# Reshaping a Minibinder Helix Against a DUF3168 Domain Protein

The target is a DUF3168 domain-containing protein from Bifidobacterium. The binder is a 94-residue minibinder.

Target sequence: MGQLITSPDVCERLRLDLLGSARLMGVQLDAACTPLPQDMPTRLPFAWIRALGGTRRDLVIDETMITVGVYAATWATALDAARVAHAILLRLPYEHDALTSWKRIDALNLPYEDPDPDRPDLARISFTLTVTCKATVSSIPDTTSND

Starting binder sequence: DEELEELKEKVKEVVKAANERLKKLNLKKFNIEFLDLKQDGDTLYFTFKINDVIVIITYEDDEFEYELELEAEEEIYAAIRILFRELRKVLKGR

A model of the two together, with the target as the first chain:
């Protein structure tokens, strides 16, 4: 019997917990992983979550570098939303009700101005994190010889 | 057994508290029902129904996992987090 140890979809797991916390707090915030939705400008403030790669440690622990870009109509709104999103994500390892068991989330770049040249009408504030979580372990099926 | 039946009664109170919290968050279109609780060794398996979606919540070693049988509306994940929080209150020390 073999085991597969696969990287979790960290961006999607972060998205679900970010949105979950926003809903529990009554915060207006939407989010997606790559690709950025075409209708994003109608869904502001909007967090775009992207993985920049990472490493696997101890066979079952993934460390992933994540960037989050928060779009809004104004710089003040983008900064406020980014500060809230940043705080939410940093708290996840201490949230006993998080959907994912986050081992550690560390801040790298604090929220900073990051204009999107393809969207000059919008403000974007970005930040980066290092995210540590448990990899997925599953069993490899033996065979499906009668297909 | 008697300990598992006592836990089932506590889960009914968990569901009541969770449904009340959903109403406060203006998520009142979601309703949680408790369906079943099973134990296999040190692992507990809770089965809930949130509207039309069956959710299985697994508890082992002070950690929760969840599994959805069908793709669901995004708001259902907030309901699952509420369930995790309320369940943890009755699972303390277990």
């Amino acid at each position: 019997m073999g085991q597969l140890i696969t990287s979790p979809d960290v961006c999607e797991r972060l998205r679900l917990d970010l949105l979950g916390s926003a809903r529990l707090m009554g915060v207006q915030l939407d989010a997606a992983c790559t690709p950025l939705p075409q209708d994003m400008p109608t869904r502001l403030p909007f967090a775009w979550i992207r993985a920049l790669g990472g490493t696997r440690r101890d066979l079952v622990i993934d460390e992933t570098m994540i960037t989050v870009g928060v779009y809004a109509a104004t710089w003040a709104t983008a900064l406020d939303a980014a500060r809230v999103a940043h705080a939410i994500l940093l708290r996840l390892p201490y949230e006993h009700d998080a959907l994912t068991s986050w081992k550690r989330i560390d801040a790298l770049n604090l929220p900073y101005e990051d204009p999107d040249p393809d969207r000059p009408d919008l403000a974007r504030i970005s930040f980066t994190l290092t995210v540590t979580c448990k990899a997925t372990v599953s069993s490899i099926p033996d065979t499906t010889s009668n297909d | 057994d008697e300990e598992l039946e006592e836990l089932k009664e506590k889960v009914k109170e968990v569901v009541k508290a969770a449904n009340e919290r959903l109403k406060k968050l203006n998520l009142k279109k979601f309703n949680i029902e408790f369906l079943d609780l099973k134990q296999d060794g040190d692992t507990l398996y809770f089965t809930f129904k949130i509207n039309d979606v069956i959710v299985i919540i697994t508890y082992e070693d002070d950690e929760f996992e969840y599994e959805l049988e069908l793709e669901a509306e995004e708001e259902i994940y907030a309901a699952i987090r509420i369930l995790f929080r309320e369940l943890r209150k009755v699972l303390k020390g277990r």

Structures and binding outcomes here are all computed; none has been measured.

In the starting model, the binder's second helix lies against two parts of the target: a helical stretch from R15 to L24 and a loop from H96 to L99. R81 is the busiest binder residue. It forms salt bridges with target D17 and D97, hydrogen bonds to S21 and to the backbone of D17 and D97, and packs against L24, D97 and L99. Around it, E74 pairs with target R15, E75 with R23, and R85 with D97, while Y77, I80 and F84 cover L99. I82 reaches L24. Outside this helix, L25 touches L24 and Y66 touches L99.

Each trial changes the best design so far, called the reference.

## Trial 1: L25K + E73N + R81I + R88K

Trial 1 tests L25K + E73N + R81I + R88K. Affinity annotation (L25K + E73N + R81I + R88K): a large predicted decline from the reference, which stays as it was. In the reference, L25 packs on target L24, R81 holds D17 and D97, and R88 hydrogen-bonds to the backbone of H96; E73, in a loop, has no steady contact. The model finds no clear placement for the variant. Isoleucine cannot replace arginine's charge beside two aspartates, a likely contributor, though the four mutations cannot be separated.

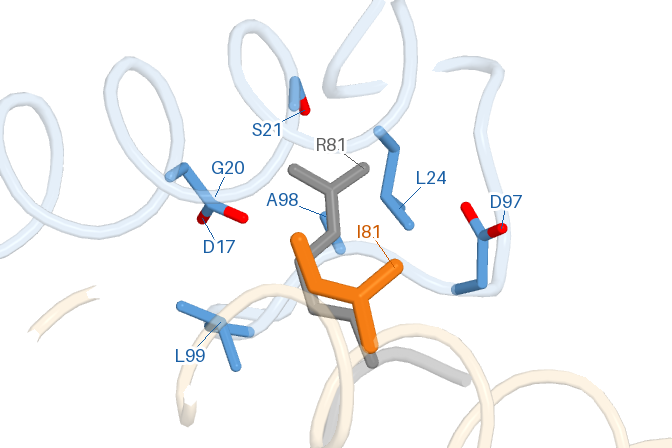
R81I in close-up, with the old side chain gray, the new one orange, and target residues including D17, S21, D97 and L99 blue. In every panel, a dashed line is a polar contact in that particular model; the text goes by what most predictions agree on, which may be fewer bonds.

## Trial 2: I82V

Trial 2 tests I82V, on helix 2. Introduced into the binder, I82V gives a predicted affinity that is improved, and V82 enters the reference. I82 packs on target L24; the smaller valine only grazes it. Elsewhere, E63 now packs on S101, while E74 loses its contact with L19. These mixed changes do not clearly explain the gain. They do suggest that a fuller contact with L24 is not essential here.

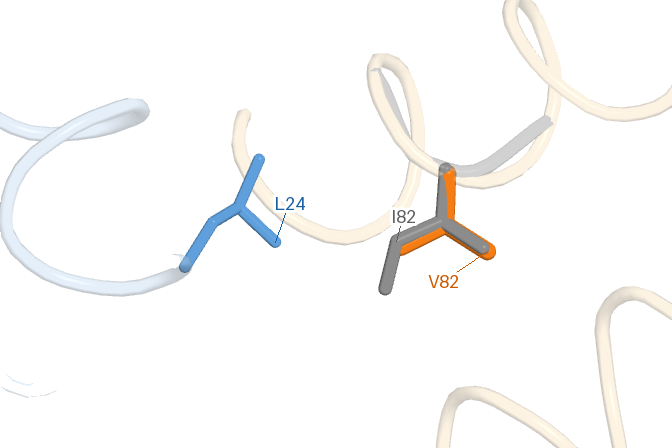
I82V in close-up beside target L24.

## Trial 3: L27N + E75T

Trial 3 tests L27N + E75T. The pair is a large predicted loss for binding, so the reference is unchanged. L27, in a loop, packs on target R23, and E75, on helix 2, forms a salt bridge with the same residue. N27 makes no steady contact, and T75 touches R23 only lightly. E74 regains L19, but E63 loses its contacts with S101 and K134. A plausible reason is that neutral threonine cannot pair with positively charged R23, though L27N may share the blame.

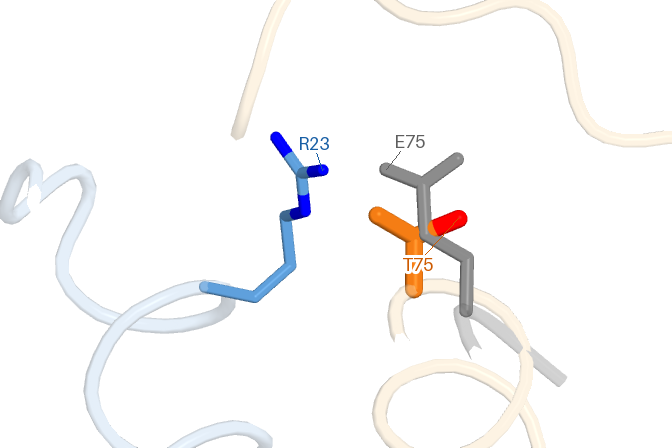
E75T in close-up beside target R23.

## Trial 4: E63Y + F84H

Trial 4 tests E63Y + F84H. After E63Y + F84H, the predicted affinity for the target is lower, and neither mutation is kept. E63, on strand 4, packs on target S101 and pairs with K134; Y63 keeps only the packing. F84, on helix 2, packs on D97, A98 and L99. H84 still packs on D97 and L99, and its side chain hydrogen-bonds to the backbone of D97 and A98. Those new bonds do not rescue the design, perhaps because tyrosine gives up the charge pairing with K134. The two effects remain unseparated.

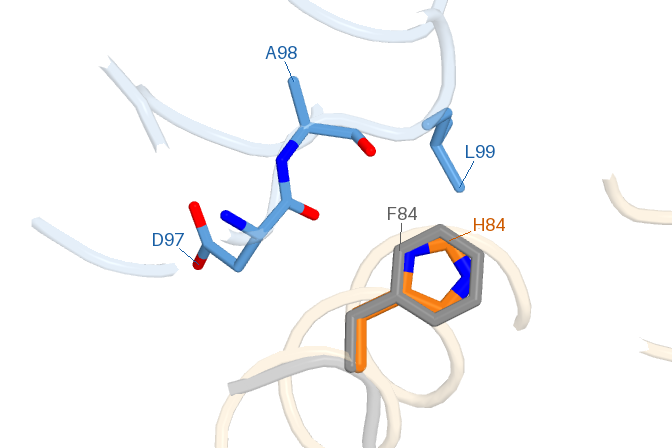
F84H in close-up beside target D97, A98 and L99.

## Trial 5: L37A + E74D

Trial 5 tests L37A + E74D. Affinity annotation (L37A + E74D): a predicted improvement over the reference, which now carries A37 and D74. Residue 37, on strand 1, has no steady target contact before or after. At 74, on helix 2, glutamate and aspartate both pair with target R15, but D74 also packs on L19. It does so despite sitting near D30, which has the same charge. E63 gains a hydrogen bond to S101. The shorter acid may simply fit better here, but L37A was never tested apart from it.

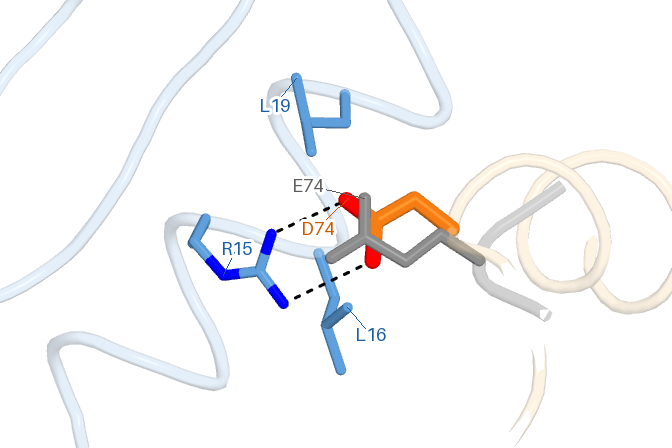
E74D in close-up beside target R15, L16 and L19.

## Trial 6: R81M

Trial 6 tests R81M. Introduced into the binder, R81M gives a predicted affinity that is compromised, and R81 stays in the reference. M81 packs on target D17, G20, L24 and L99, so the position is still well covered. What disappears is every salt bridge and hydrogen bond R81 made with D17, S21 and D97. As a single mutation, this is a clean comparison: it suggests that greasy contact alone does not make up for a positive charge near two aspartates.

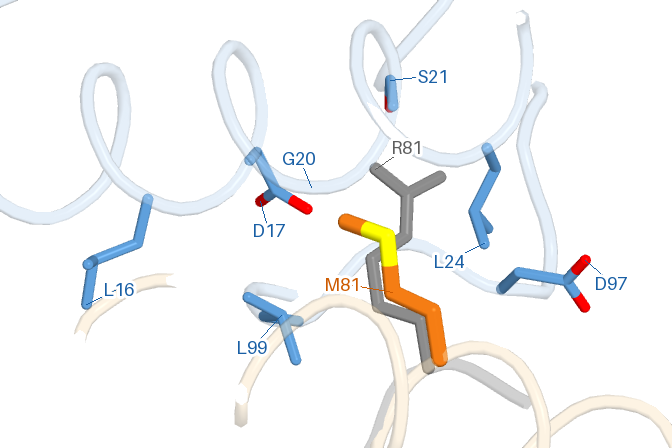
R81M in close-up beside target D17, S21, L24, D97 and L99.

## Trial 7: E73P + R81M

Trial 7 tests E73P + R81M. The combination is a large predicted loss for binding, and the reference stands. M81 again packs on target residues, here G20, S21, L24 and L99, without R81's polar contacts. Position 73 touches nothing steadily with either residue. Yet N26 loses its backbone hydrogen bond to R23, and E75 loses its salt bridge there. The outcome is worse than for R81M alone, so E73P seems to add a cost, possibly because rigid proline disturbs the loop leading into helix 2.

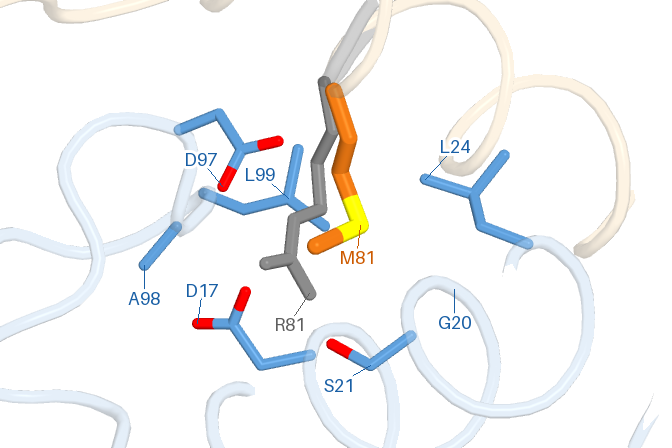
R81M, from the E73P + R81M variant, in close-up beside target D17, G20, L24 and D97.

## Trial 8: F84Y

Trial 8 tests F84Y. After F84Y, the predicted affinity for the target is about the same, so the reference keeps F84. Both side chains pack on target D97, A98 and L99, and no other contact changes. Tyrosine is phenylalanine with an added hydroxyl, and that group makes no recorded bond to the target. The shared aromatic ring probably accounts for the matching result.

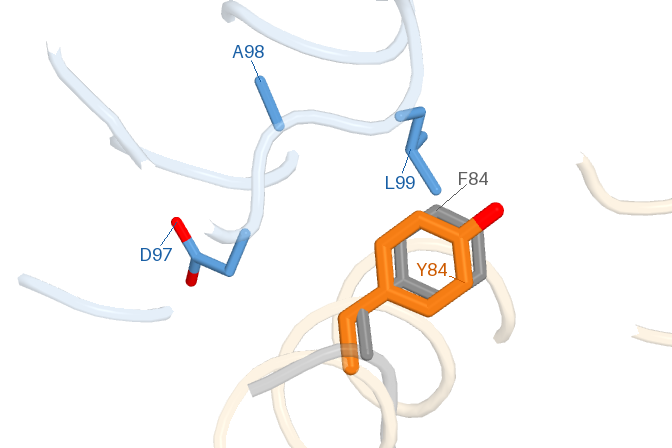
F84Y in close-up beside target D97, A98 and L99.

## Trial 9: L25K + D36G + L68D + R81L

Trial 9 tests L25K + D36G + L68D + R81L. Affinity annotation (L25K + D36G + L68D + R81L): a large predicted decline from the reference, which is retained. L81 packs on target G20, L24, A98 and L99 but loses the salt bridges to D17 and D97. K25 has only a faint contact with L24, much as L25 did. Positions 36 and 68 touch nothing steadily, before or after. Losing the charge at 81 is a likely part of the problem, but the other mutations could also contribute.

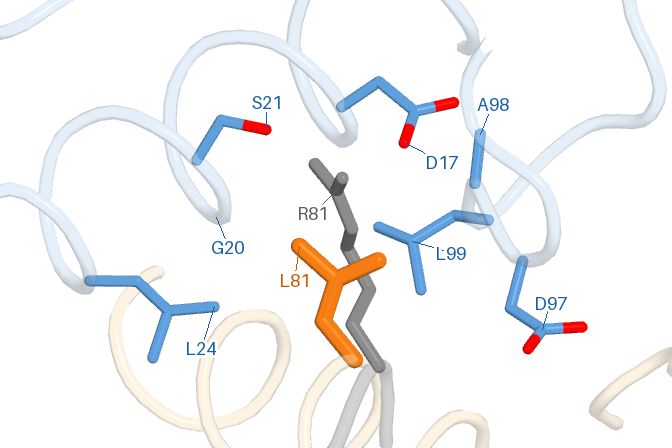
R81L in close-up beside target D17, L24, D97, A98 and L99.

## Trial 10: L25I + N26D + Y77F + R81E

Trial 10 tests L25I + N26D + Y77F + R81E. Introduced into the binder, the set gives a predicted affinity that is heavily compromised, and the reference does not change. Before the mutations, the backbone of N26 hydrogen-bonds to target R23, Y77 packs on L16 and L99, and R81 grips D17 and D97. Afterward the model settles on no clear arrangement. R81E puts a negative charge where the target already has two, so repulsion is a reasonable suspect among the four.

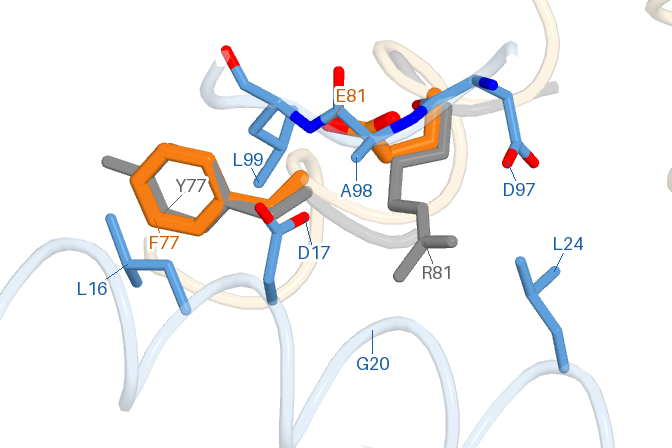
R81E and Y77F in close-up, laid onto the earlier design's pose, beside target L16, D17, D97 and L99.

## Trial 11: K24E + K28G + R81K + F84Y

Trial 11 tests K24E + K28G + R81K + F84Y. The set is a predicted gain for binding, and all four mutations join the reference. K81 keeps the salt bridges to target D17 and D97 and the hydrogen bonds to S21 and the backbone of D97. It loses the bond to the backbone of D17 but adds packing on G20 and S21. Y84 covers the same residues as F84, while positions 24 and 28 make no steady contact. Lysine preserves the positive charge, which fits the result, but the gain cannot be assigned to one mutation.

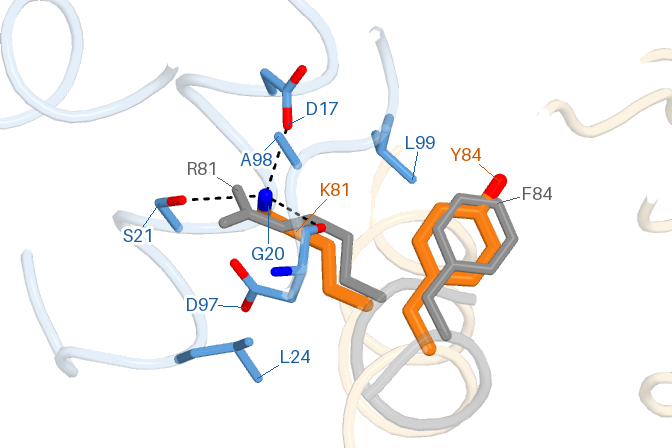
R81K and F84Y in close-up beside target D17, S21, D97, A98 and L99.

## Trial 12: Y84I

Trial 12 tests Y84I. After Y84I, the predicted affinity for the target is about the same, and the reference keeps Y84. I84 still packs on target D97 and L99 but no longer on A98. Together with F84Y, this suggests that the position needs a sizeable nonpolar surface more than an aromatic ring.

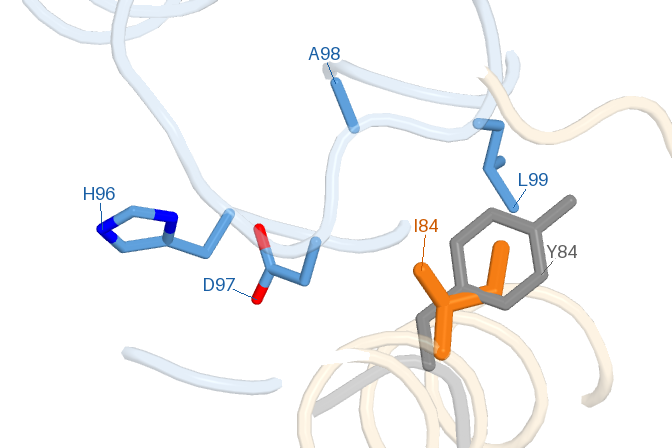
Y84I in close-up beside target H96, D97, A98 and L99.

## Trial 13: A78Y

Trial 13 tests A78Y. Affinity annotation (A78Y): a predicted decline from the reference, which keeps A78. This small helix 2 residue packs on target G20, R23 and L24. Y78 gains L19 but loses L24, while D74 loses its packing on L19 and E75 its salt bridge with R23. The likely reason is size: the bulky ring appears to cost neighboring contacts.

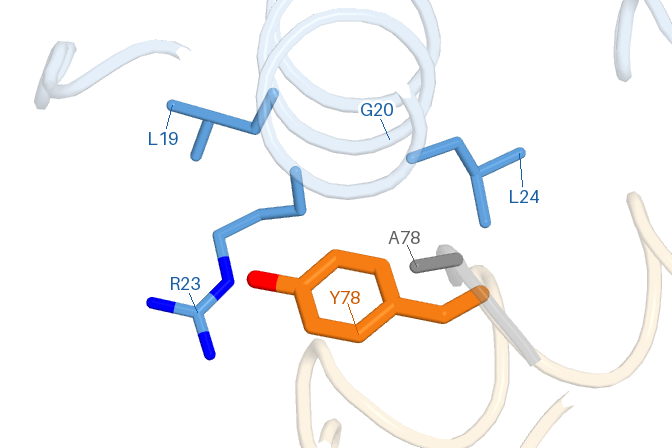
A78Y in close-up beside target L19, G20, R23 and L24.

## Trial 14: D74E + Y77E

Trial 14 tests D74E + Y77E. Introduced into the binder, the pair gives a predicted affinity that is greatly reduced, so the reference holds. D74 pairs with target R15 and packs on L19; Y77 packs on L16 and L99. The variant has no clear modelled placement. Y77E puts a charge against two leucines, a probable source of trouble, though D74E is not ruled out.

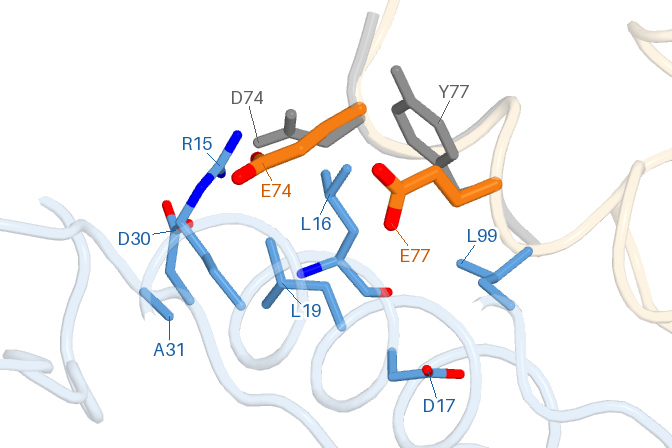
D74E and Y77E in close-up, laid onto the earlier design's pose, beside target R15, L16, L19 and L99.

## Trial 15: L25K + D74E + A78D + K81T

Trial 15 tests L25K + D74E + A78D + K81T. The set is a large predicted loss for binding, and none of it is adopted. The reference has a backbone hydrogen bond from L25 to target R23, the D74 pairing with R15, close packing by A78, and K81's links to D17 and D97. The variant gets no dependable pose. Threonine lacks lysine's charge, which may matter, but four mutations arrive together.

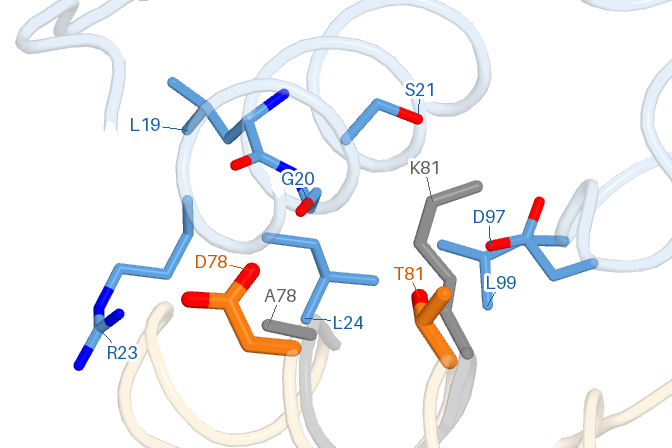
K81T and A78D in close-up, laid onto the earlier design's pose, beside target G20, R23, L24 and D97.

## Trial 16: L25A + D74S + V82I + Y84E

Trial 16 tests L25A + D74S + V82I + Y84E. After this set, the predicted affinity for the target is far lower, and the reference is kept. D74 pairs with target R15, V82 packs on L24, and Y84 packs on D97, A98 and L99. None of these contacts can be confirmed in the variant, whose placement is unclear. Y84E brings a negative charge toward D97, and D74S removes one near R15; either could hurt.

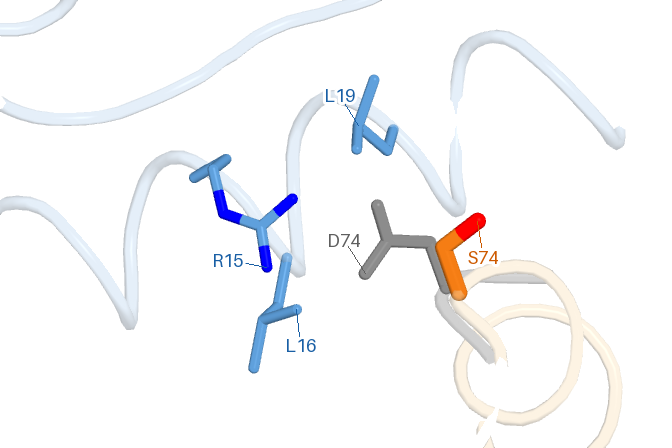
D74S in close-up, laid onto the earlier design's pose, beside target R15, L16 and L19.

## Trial 17: Y66F + A78H

Trial 17 tests Y66F + A78H. Affinity annotation (Y66F + A78H): a predicted decline from the reference, which is unchanged. F66, on strand 4, packs on target L99 just as Y66 does. H78 gains L19 but loses L24; D74 also loses L19, and K81 loses L24. L25 picks up L24 in exchange. As with A78Y, extra bulk at 78 is a plausible cause, although Y66F is not excluded.

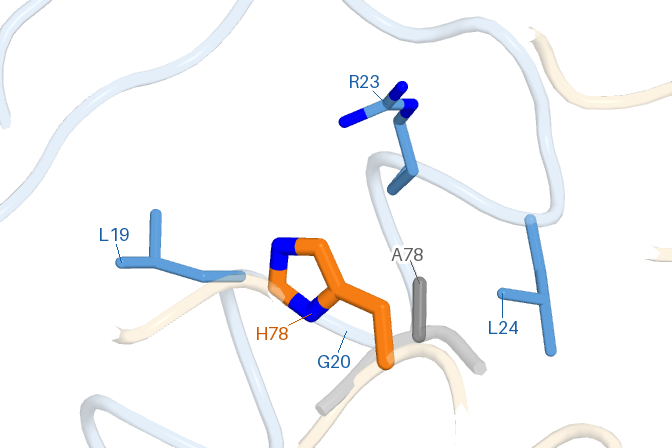
A78H in close-up beside target L19, G20, R23 and L24.

## The final design

The best design is the reference set in trial 11. It carries K24E, K28G, L37A, E74D, R81K, I82V and F84Y, and its predicted affinity is far higher than that of the start.

Final binder sequence: DEELEELKEKVKEVVKAANERLKELNLGKFNIEFLDAKQDGDTLYFTFKINDVIVIITYEDDEFEYELELEAEDEIYAAIKVLYRELRKVLKGR

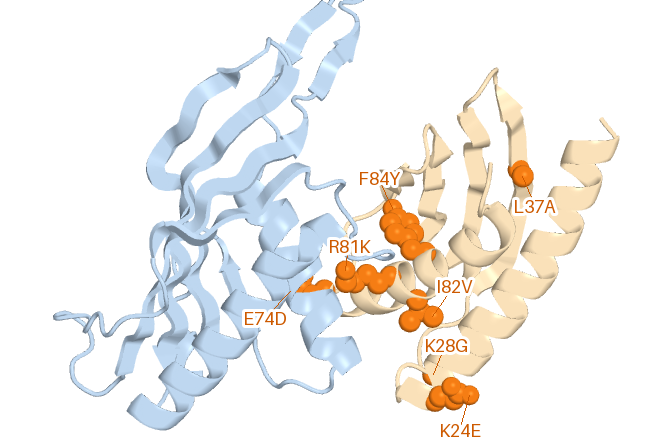
The whole final complex, with the target pale blue, the binder pale orange, and the side chains that differ from the start shown as orange spheres.

## What this target wants from a binder

The predictions favor a helix that matches the target's charges and covers its leucines. Position 81 needs a long, positively charged side chain between D17 and D97. Methionine alone is predicted to be worse, and every set with a neutral or negative residue there also loses; lysine appears only in a winning set.

Positions 74 and 75 favor acids facing R15 and R23. Aspartate looks preferable to glutamate at 74, but neither position was tested in isolation. R85, never varied, also pairs with D97.

Position 84 accepts phenylalanine, tyrosine or isoleucine against D97 and L99; sets with histidine or glutamate there fare worse. Position 77 appears to want an aromatic residue over L16 and L99, though phenylalanine was tried only in a losing set. Position 78 should stay small, and valine is favored over isoleucine at 82.

What to avoid, on these predictions, is trading charge for grease at 81, adding bulk at 78, or placing acids near D97. Changes at 25 appear only in losing sets, so leucine is the cautious choice there, not a proven need.